The starting design is a nanobody (VHH) of 124 residues, modelled against a CUB domain of the cubilin homolog of Drosophila melanogaster.

The target sequence is: CGSEITASKGLVNITEILKVLPRPNHDCVWTIKVRQGRRIKIDFPDFQLQNNMASGSSDCRNYLLLRNGNDEDSPFLGRGKYCEDVVHEVLNTSSNKAYIKFHFASPPRFLVSFRFE

The starting nanobody sequence is: QVQLVESGGGLVQPGGSLRLSCAASGFTFSDYAMNWVRQPPGKGLEWVSGISDIGVVTTYADSVEGRFTIIRDNDKKMVYLQMTSLKTEDTAVYYCAREKGPGTLSSDGTWAVEGQGTQVTVSS

Predicted structure:
């Protein structure tokens, strides 16, 4: 799962992963590269990760990781790791590249999409 | 041999709806992103919409966003374009096209048009 995206804008509907990839412990990676000199705006039309956060030691079983660049070594974009129930941030990269990873460890219900431009 | 067969075109009034279909064969359909492109009368190919190999990523040209929906069914090896709120400027021959390489999705003309297309005419 995941793609190399060079389209100038689009929607990534991560919720659809459950219909296609039932395997747990997956990392899905999208890399976005737009024309040099442009930047990428990312927002979250839907963001509900229900990670069963019943205890203080409960970690993010499902999370979205965003980086300002195109690889795992790039600096975080925004807070970097997102696993709360609601996110309303609008994020802008400093360059023409973005790295987005979705990690899912088990299938709680989640509703996650991000839009890029 | 890659084969893409488009259907579902027709004559429709402005504001109307149509659903285009594309039947794919001759390749591992679920490995490739798919696109709709169109050719208006007297013009070159214009990218319309794309969908990633498993359907998680969708992209739309500005001119159709909010009115068109791209859908794929990997079990049936089909791609669809649901068109609503049609305008006269949507008049074109519509083609489905596969991305040249697996695991990529682009809007910049890296697709192969293989079929005969389906004519959509929007006229009062």
């Amino acid at each position: 799962c995941g793609s190399e995206i060079t389209a100038s804008k689009g929607l990534v509907n991560i919720t659809e992963i459950l219909k296609v990839l039932p395997r747990p412990n997956h990392d899905c990676v999208w890399t976005i590269k737009v024309r040099q000199g442009r930047r990428i705006k990312i927002d979250f039309p839907d963001f509900q990760l229900q990670n069963n956060m019943a205890s203080g030691s409960s970690d993010c079983r499902n999370y979205l990781l965003l980086r300002n660049g195109n690889d795992e070594d790039s600096p975080f974009l925004g807070r970097g790791k997102y696993c709360e129930d609601v996110v309303h941030e609008v994020l802008n990269t400093s360059s023409n590249k973005a790295y987005i990873k979705f990690h899912f460890a088990s299938p709680p219900r989640f509703l996650v999409s991000f839009r890029f431009e | 041999q890659v084969q893409l067969v488009e259907s579902g075109g027709g004559l429709v009034q402005p504001g109307g709806s149509l659903r285009l279909s594309c039947a794919a064969s001759g390749f591992t359909f679920s490995d490739y992103a798919m696109n709709w492109v169109r050719q208006p009368p007297g013009k070159g190919l214009e990218w319309v919409s794309g969908i990633s190999d498993i359907g998680v990523v969708t992209t739309y040209a500005d001119s159709v966003e909010g009115r068109f929906t791209i859908i794929r069914d990997n079990d049936k090896k089909m791609v669809y374009l649901q068109m609503t709120s049609l305008k006269t400027e949507d008049t074109a021959v519509y083609y489905c096209a596969r991305e040249k390489g697996p695991g990529t999705l682009s809007s910049d003309g890296t697709w192969a048009v293989e079929g005969q297309g389906t004519q959509v005419t929007v006229s009062s």

Residues are numbered sequentially along each chain, not by an antibody scheme. In and beside CDR2, the nanobody's Val56 and Thr58 form backbone hydrogen bonds with target strand residues Asn13 and Leu11, respectively. Binder Ile54 lies against target Cys1 and Val20, Val56 against Trp30, Val57 against Ile5 and Val12, and Thr59 against Ala7 and Gly10, while binder Asp62 and Glu65 form salt bridges with target Lys9. In CDR3, Gly103 and Leu105 pair with the target backbone at Glu4, Leu105 also does so at Thr6, and Ser107 rests on target Ala7. All structures and binding outcomes here are computer predictions, judged by how a model scores the interface, and none is measured.

The first round introduces G101R, and predicted affinity increases. Neither the glycine nor the arginine holds a steady contact with the target at this stage, so the contacts do not explain the gain. Replacing glycine may restrict the flexibility of CDR3. The variant becomes the reference, the best design so far and the one on which new mutations are made.

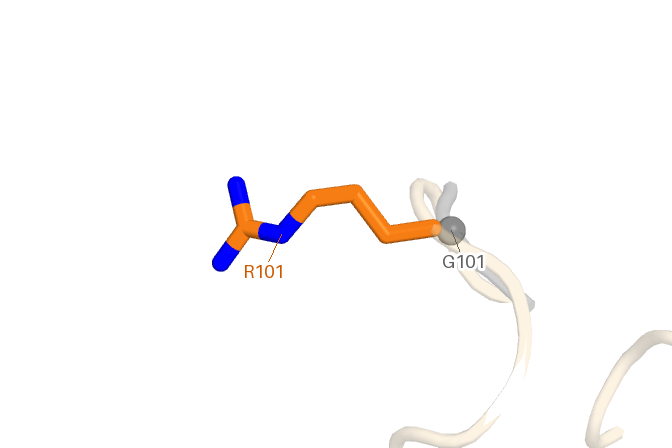
The G101R site, with no target residue near enough to draw; close-ups show the old side chain in gray, the new one in orange and target residues in blue. Dashes in these pictures mark polar contacts in a single prediction; some don't hold up in repeat predictions, and the text doesn't count them.

The next mutation, S106E, is strongly disfavored by the calculation. Ser106 of CDR3 only grazes target Thr6 and Ala7, and with glutamate the nanobody can no longer be placed reliably. A longer, charged side chain may be hard to accommodate beside the backbone pairing of binder Leu105. Serine is kept.

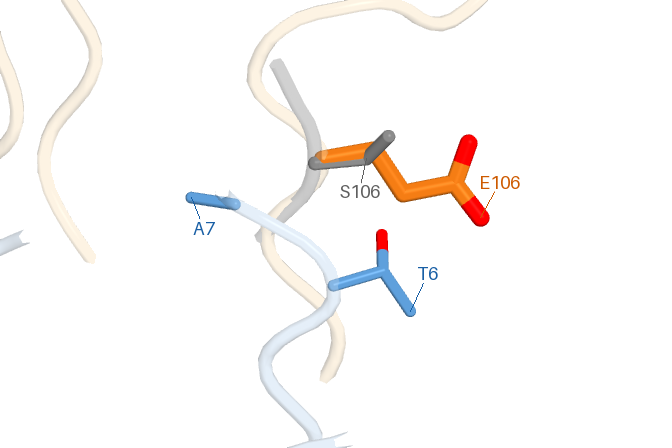
S106E beside target Thr6 and Ala7.

Round three combines I54L and V56I, which together are predicted to improve binding. In the reference, Ile54 contacts target Val20, whereas Leu54 reaches both Cys1 and Val20. Ile56 keeps the backbone bond to target Asn13 and the contact with Trp30, and adds packing against Asn13 and the helix residue Ile17. The pair probably fills this largely hydrophobic surface more completely, although their contributions cannot be separated. Both are carried forward.

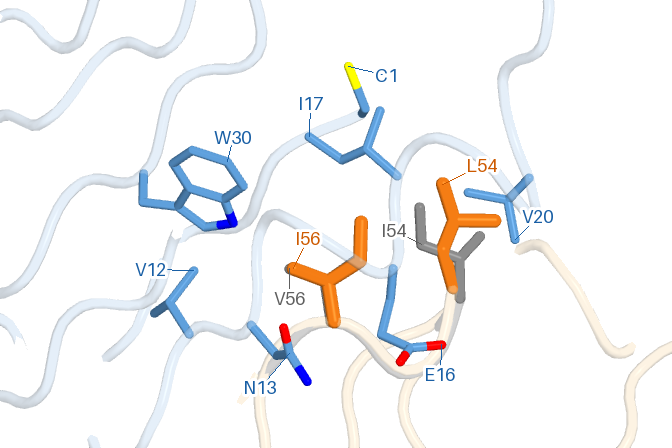
V56I and I54L among target Cys1, Val12, Asn13, Glu16, Ile17, Val20 and Trp30.

With S52Q, L54Y, V57T and T59H, predicted binding is greatly reduced. The reference has Ser52 just brushing target Ser3, Leu54 against Cys1 and Val20, Val57 against Ile5 and Val12, and Thr59 against Ala7 and Gly10; the variant has no dependable bound arrangement. Three side chains grow, and threonine brings a hydroxyl into a nonpolar contact. Crowding and misplaced polarity are both plausible causes, and all four mutations are discarded.

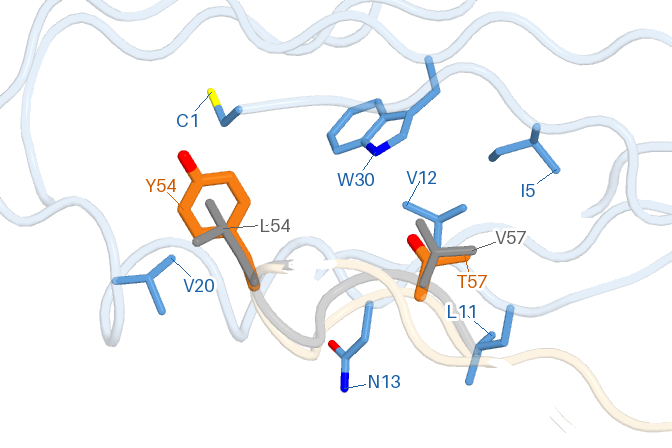
L54Y and V57T, laid onto the reference pose, with target Cys1, Ile5, Leu11, Val12, Asn13, Val20 and Trp30.

The fifth round makes D53S, L54I, I56G and L105F, and the result is far inferior by the score. The model finds no convincing placement for it. Beforehand, Asp53 lies at the fringe of target Ser3, Leu54 and Ile56 cover the hydrophobic patch, and Leu105 bonds to the backbone of target Glu4 and Thr6. Glycine at 56 removes the side chain that meets target Ile17 and Trp30, which makes it a reasonable suspect, but the bulky Phe105 or the other mutations could also contribute. The reference stands.

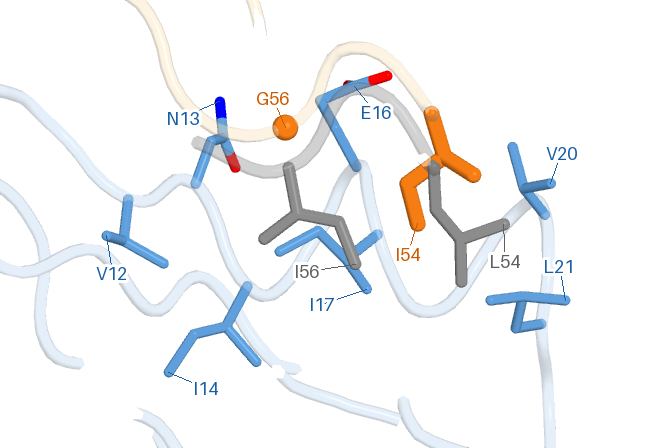
I56G and L54I with target Val12, Asn13, Ile14, Glu16, Ile17, Val20 and Leu21.

When D53I is paired with S106A, predicted affinity decreases sharply. Both original residues are marginal to the interface, Asp53 near target Ser3 and Ser106 near target Thr6 and Ala7, yet the variant cannot be positioned with confidence. Such light contacts do not account for the loss. One or both polar residues may help to shape their loops, and neither mutation is retained.

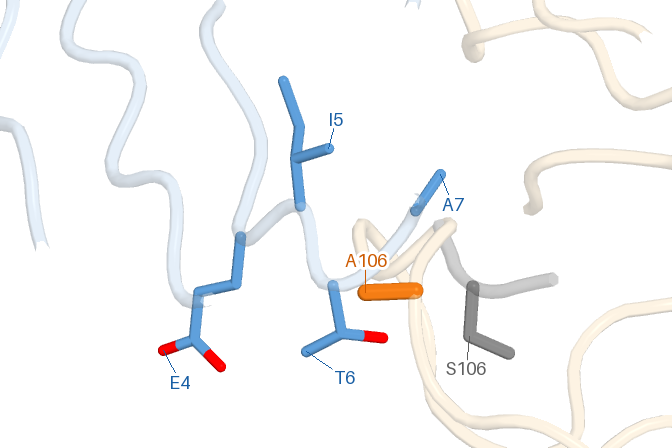
S106A, superimposed on the reference pose, with target Glu4, Ile5, Thr6 and Ala7.

On its own, T58R is predicted to impair binding severely. The backbone hydrogen bond to target Leu11 is present with either residue, which points to the side chain as the cause. A long, charged group may be a poor neighbor for that leucine, though no lost contact demonstrates this. Thr58 stays in the reference.

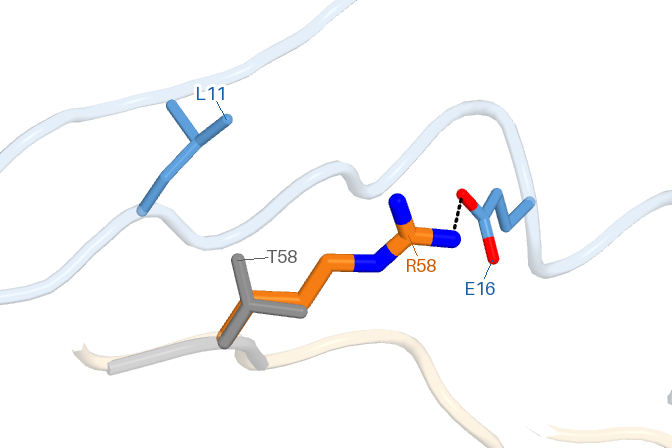
T58R with target Leu11 and Glu16.

Round eight brings S30D, T58L, T104V and D108E, a combination favored by the calculation. Binder position 30, in CDR1, has no steady contact before or after, and Glu108 gives up the faint contact of Asp108 with target Thr6. Leu58 preserves the backbone bond to target Leu11, Val104 lies against target Glu4 as the threonine did, and binder Ser106 gains a hydrogen bond to target Thr6. That bond may help, as may a nonpolar neighbor for Leu11, but no single mutation can be credited. All four enter the reference.

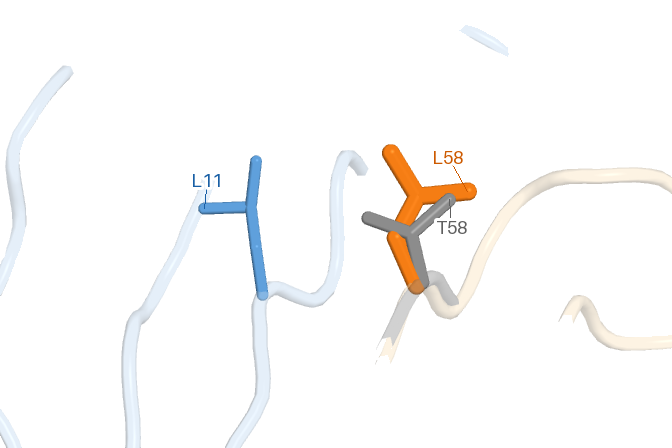
T58L next to target Leu11.

The mutation I56Y produces a large decrease in predicted affinity. Ile56 bonds to the backbone of target Asn13 and fits against Ile17 and Trp30, whereas the tyrosine variant settles into no reliable complex. The space between the target's helix and strands seems to suit a compact aliphatic group better than a large ring bearing a hydroxyl. Isoleucine is retained.

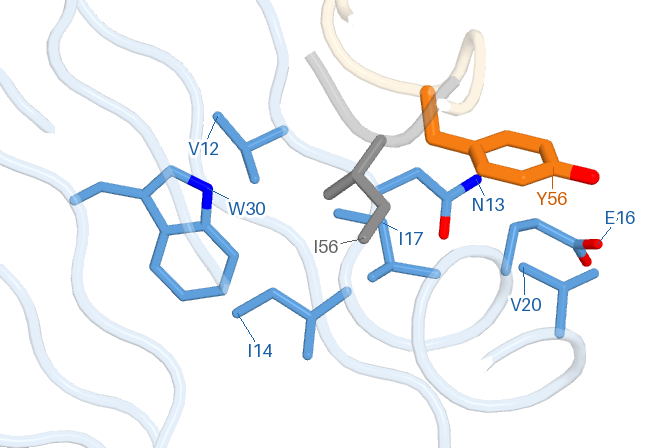
I56Y with target Val12, Asn13, Ile14, Glu16, Ile17, Val20 and Trp30.

In round ten, L105I is superior to the reference by the score. The backbone bonds to target Glu4 and Thr6 persist, and the isoleucine now also packs against Ile5, which lies between them. Elsewhere, binder Ile56 gains a contact with target Glu16. Isoleucine branches closer to the backbone than leucine and tends to favor extended conformations, so it may both suit the strand pairing and present more surface to target Ile5. The mutation is adopted.

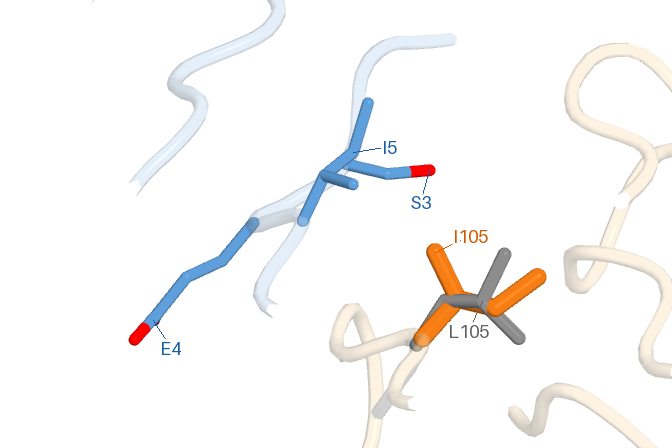
L105I alongside target Ser3, Glu4 and Ile5.

Predicted binding is reduced by L58M together with V104K. Met58 keeps the backbone bond to target Leu11, and Lys104 still lies against target Glu4. However, the salt bridge that binder Arg101 makes with Glu4 in the current reference is lost. A second positive charge may disturb that pairing, although an effect of the more flexible methionine cannot be excluded. Leu58 and Val104 remain.

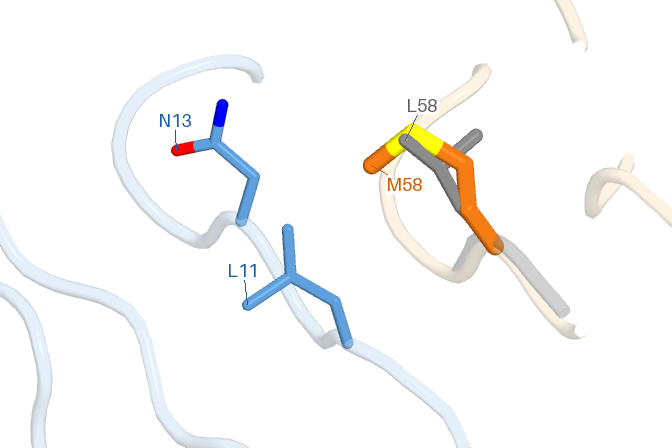
L58M with target Leu11 and Asn13.

The pair I56A and R101E is disfavored by the calculation. Ala56 maintains the backbone bond to target Asn13 but loses the isoleucine's contacts with Glu16, Ile17 and Trp30. At binder position 101, the charge reversal removes the salt bridge to target Glu4 and leaves no steady contact. Either loss could explain the result, and the reference is unaltered.

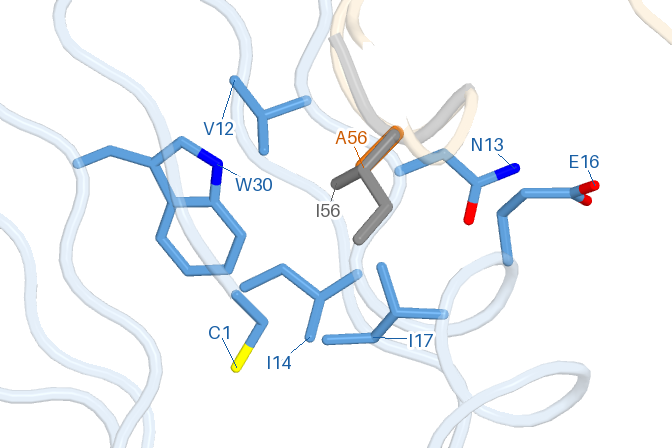
I56A with target Cys1, Val12, Asn13, Ile14, Glu16, Ile17 and Trp30.

In round thirteen, G103R leaves predicted binding essentially unchanged. Glycine and arginine make the same backbone hydrogen bond to target Glu4, and the new side chain adds no steady contact. This position appears to contribute through its main chain, with room for a larger residue. The reference keeps glycine.

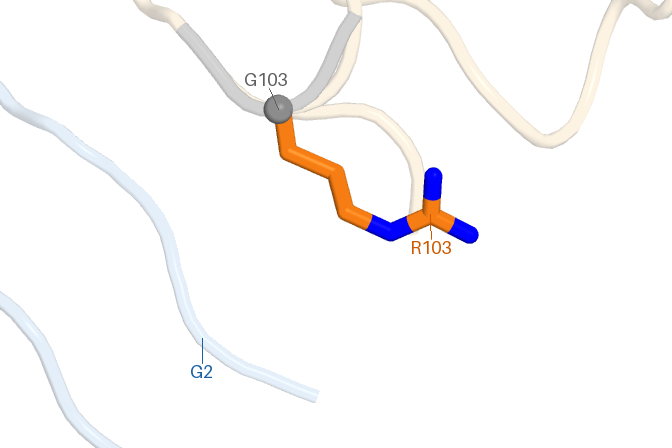
G103R near target Gly2.

Taken together, I56L, L58D, R101G and S107G are predicted to impair binding greatly. No trustworthy complex emerges, so only the former contacts can guide interpretation. The mutations reshape the side chain that meets target Glu16, Ile17 and Trp30, put a charge beside target Leu11, and remove the side chains of the residues facing target Glu4 and Ala7. Two new glycines may also loosen CDR3. These effects cannot be separated, and none of the mutations is kept.

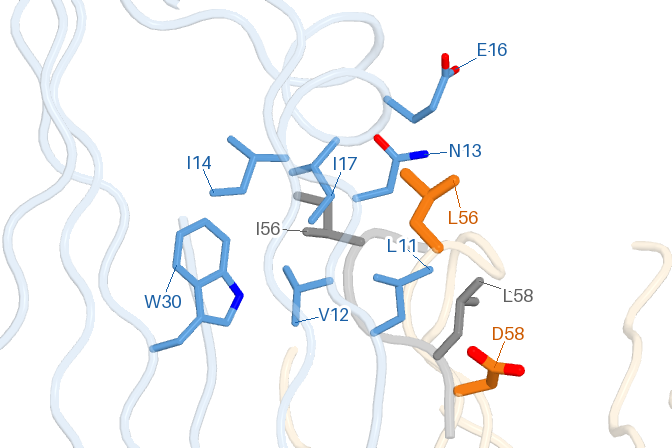
I56L and L58D with target Leu11, Val12, Asn13, Ile14, Glu16, Ile17 and Trp30.

The single mutation I56Q is far inferior by the score. Gln56 retains the backbone bond to target Asn13 but no longer packs against Glu16, Ile17 or Trp30, and a contact gained between binder Leu54 and target Val20 does not compensate. Because the mutation stands alone, it suggests that backbone pairing is insufficient here without a nonpolar side chain that fits. Ile56 stays.

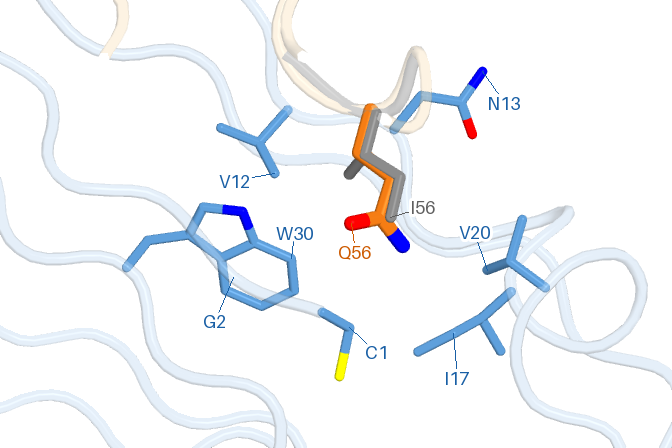
I56Q with target Cys1, Gly2, Val12, Asn13, Ile17, Val20 and Trp30.

With G55L, predicted affinity decreases steeply. Gly55 lightly touches target Glu16, while the leucine has no steady partner. The neighboring binder Ile56 loses its contact with target Glu16 and gains others with Val12 and Asn13. Glycine may permit a CDR2 turn that leucine strains, although the contacts alone do not explain so large a loss. The mutation is rejected.

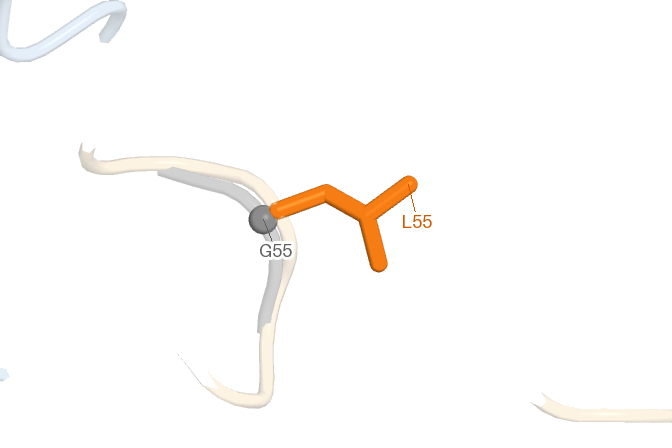
The G55L site, with no target residue close enough to be shown.

After S106G, predicted binding is about the same. Glycine, like serine in the current reference, only skims target Thr6 and Ala7, and binder Leu54 gains a contact with target Val20. The serine hydroxyl thus seems dispensable in this design, which suggests that the earlier difficulty with glutamate comes from added bulk or charge. Ser106 is kept.

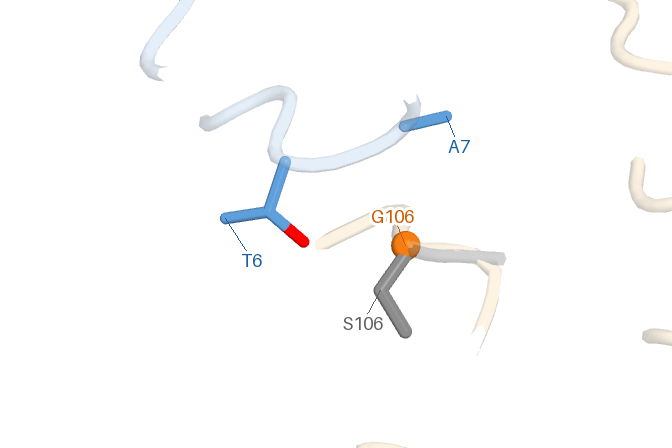
S106G beside target Thr6 and Ala7.

The best design overall is the reference established in round ten. It carries S30D, I54L, V56I, T58L, G101R, T104V, L105I and D108E, its interface is modelled with confidence, and its predicted binding is far better than that of the starting nanobody.

Its sequence is: QVQLVESGGGLVQPGGSLRLSCAASGFTFDDYAMNWVRQPPGKGLEWVSGISDLGIVLTYADSVEGRFTIIRDNDKKMVYLQMTSLKTEDTAVYYCAREKRPGVISSEGTWAVEGQGTQVTVSS

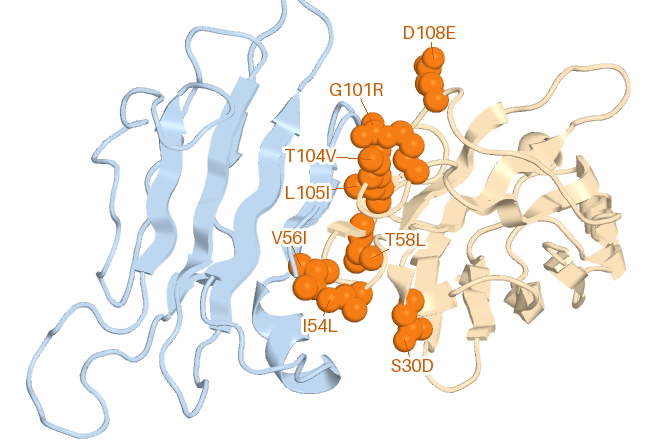
The whole final complex, with the target in pale blue, the binder in pale orange and the side chains that differ from the start as orange spheres.

Against this target, the predictions favor a binder that pairs with two stretches of backbone: binder positions 56 and 58 with target Asn13 and Leu11, and positions 103 and 105 with the target segment from Glu4 to Thr6. Aliphatic side chains of moderate size are preferred around these bonds. The clearest cases are isoleucine at 56, against target Glu16, Ile17 and Trp30, and isoleucine at 105, against target Ile5. Binder Leu54, Val57, Leu58 and Val104 fit the same pattern, though the evidence for them comes from combined mutations. Charged partners complete the modelled interface, with binder Arg101 facing target Glu4 and the unvaried Asp62 and Glu65 facing target Lys9, while the binder's small Thr59 and Ser107 cover target Ala7.

The predictions also favor keeping glycine at binder position 55 and serine or glycine at 106, whereas 103 tolerates arginine without benefit. They argue against tyrosine or glutamine at 56, arginine at 58, leucine at 55 and glutamate at 106, and, less directly, against shrinking residue 56, replacing Asp53 or disturbing the salt bridge of Arg101.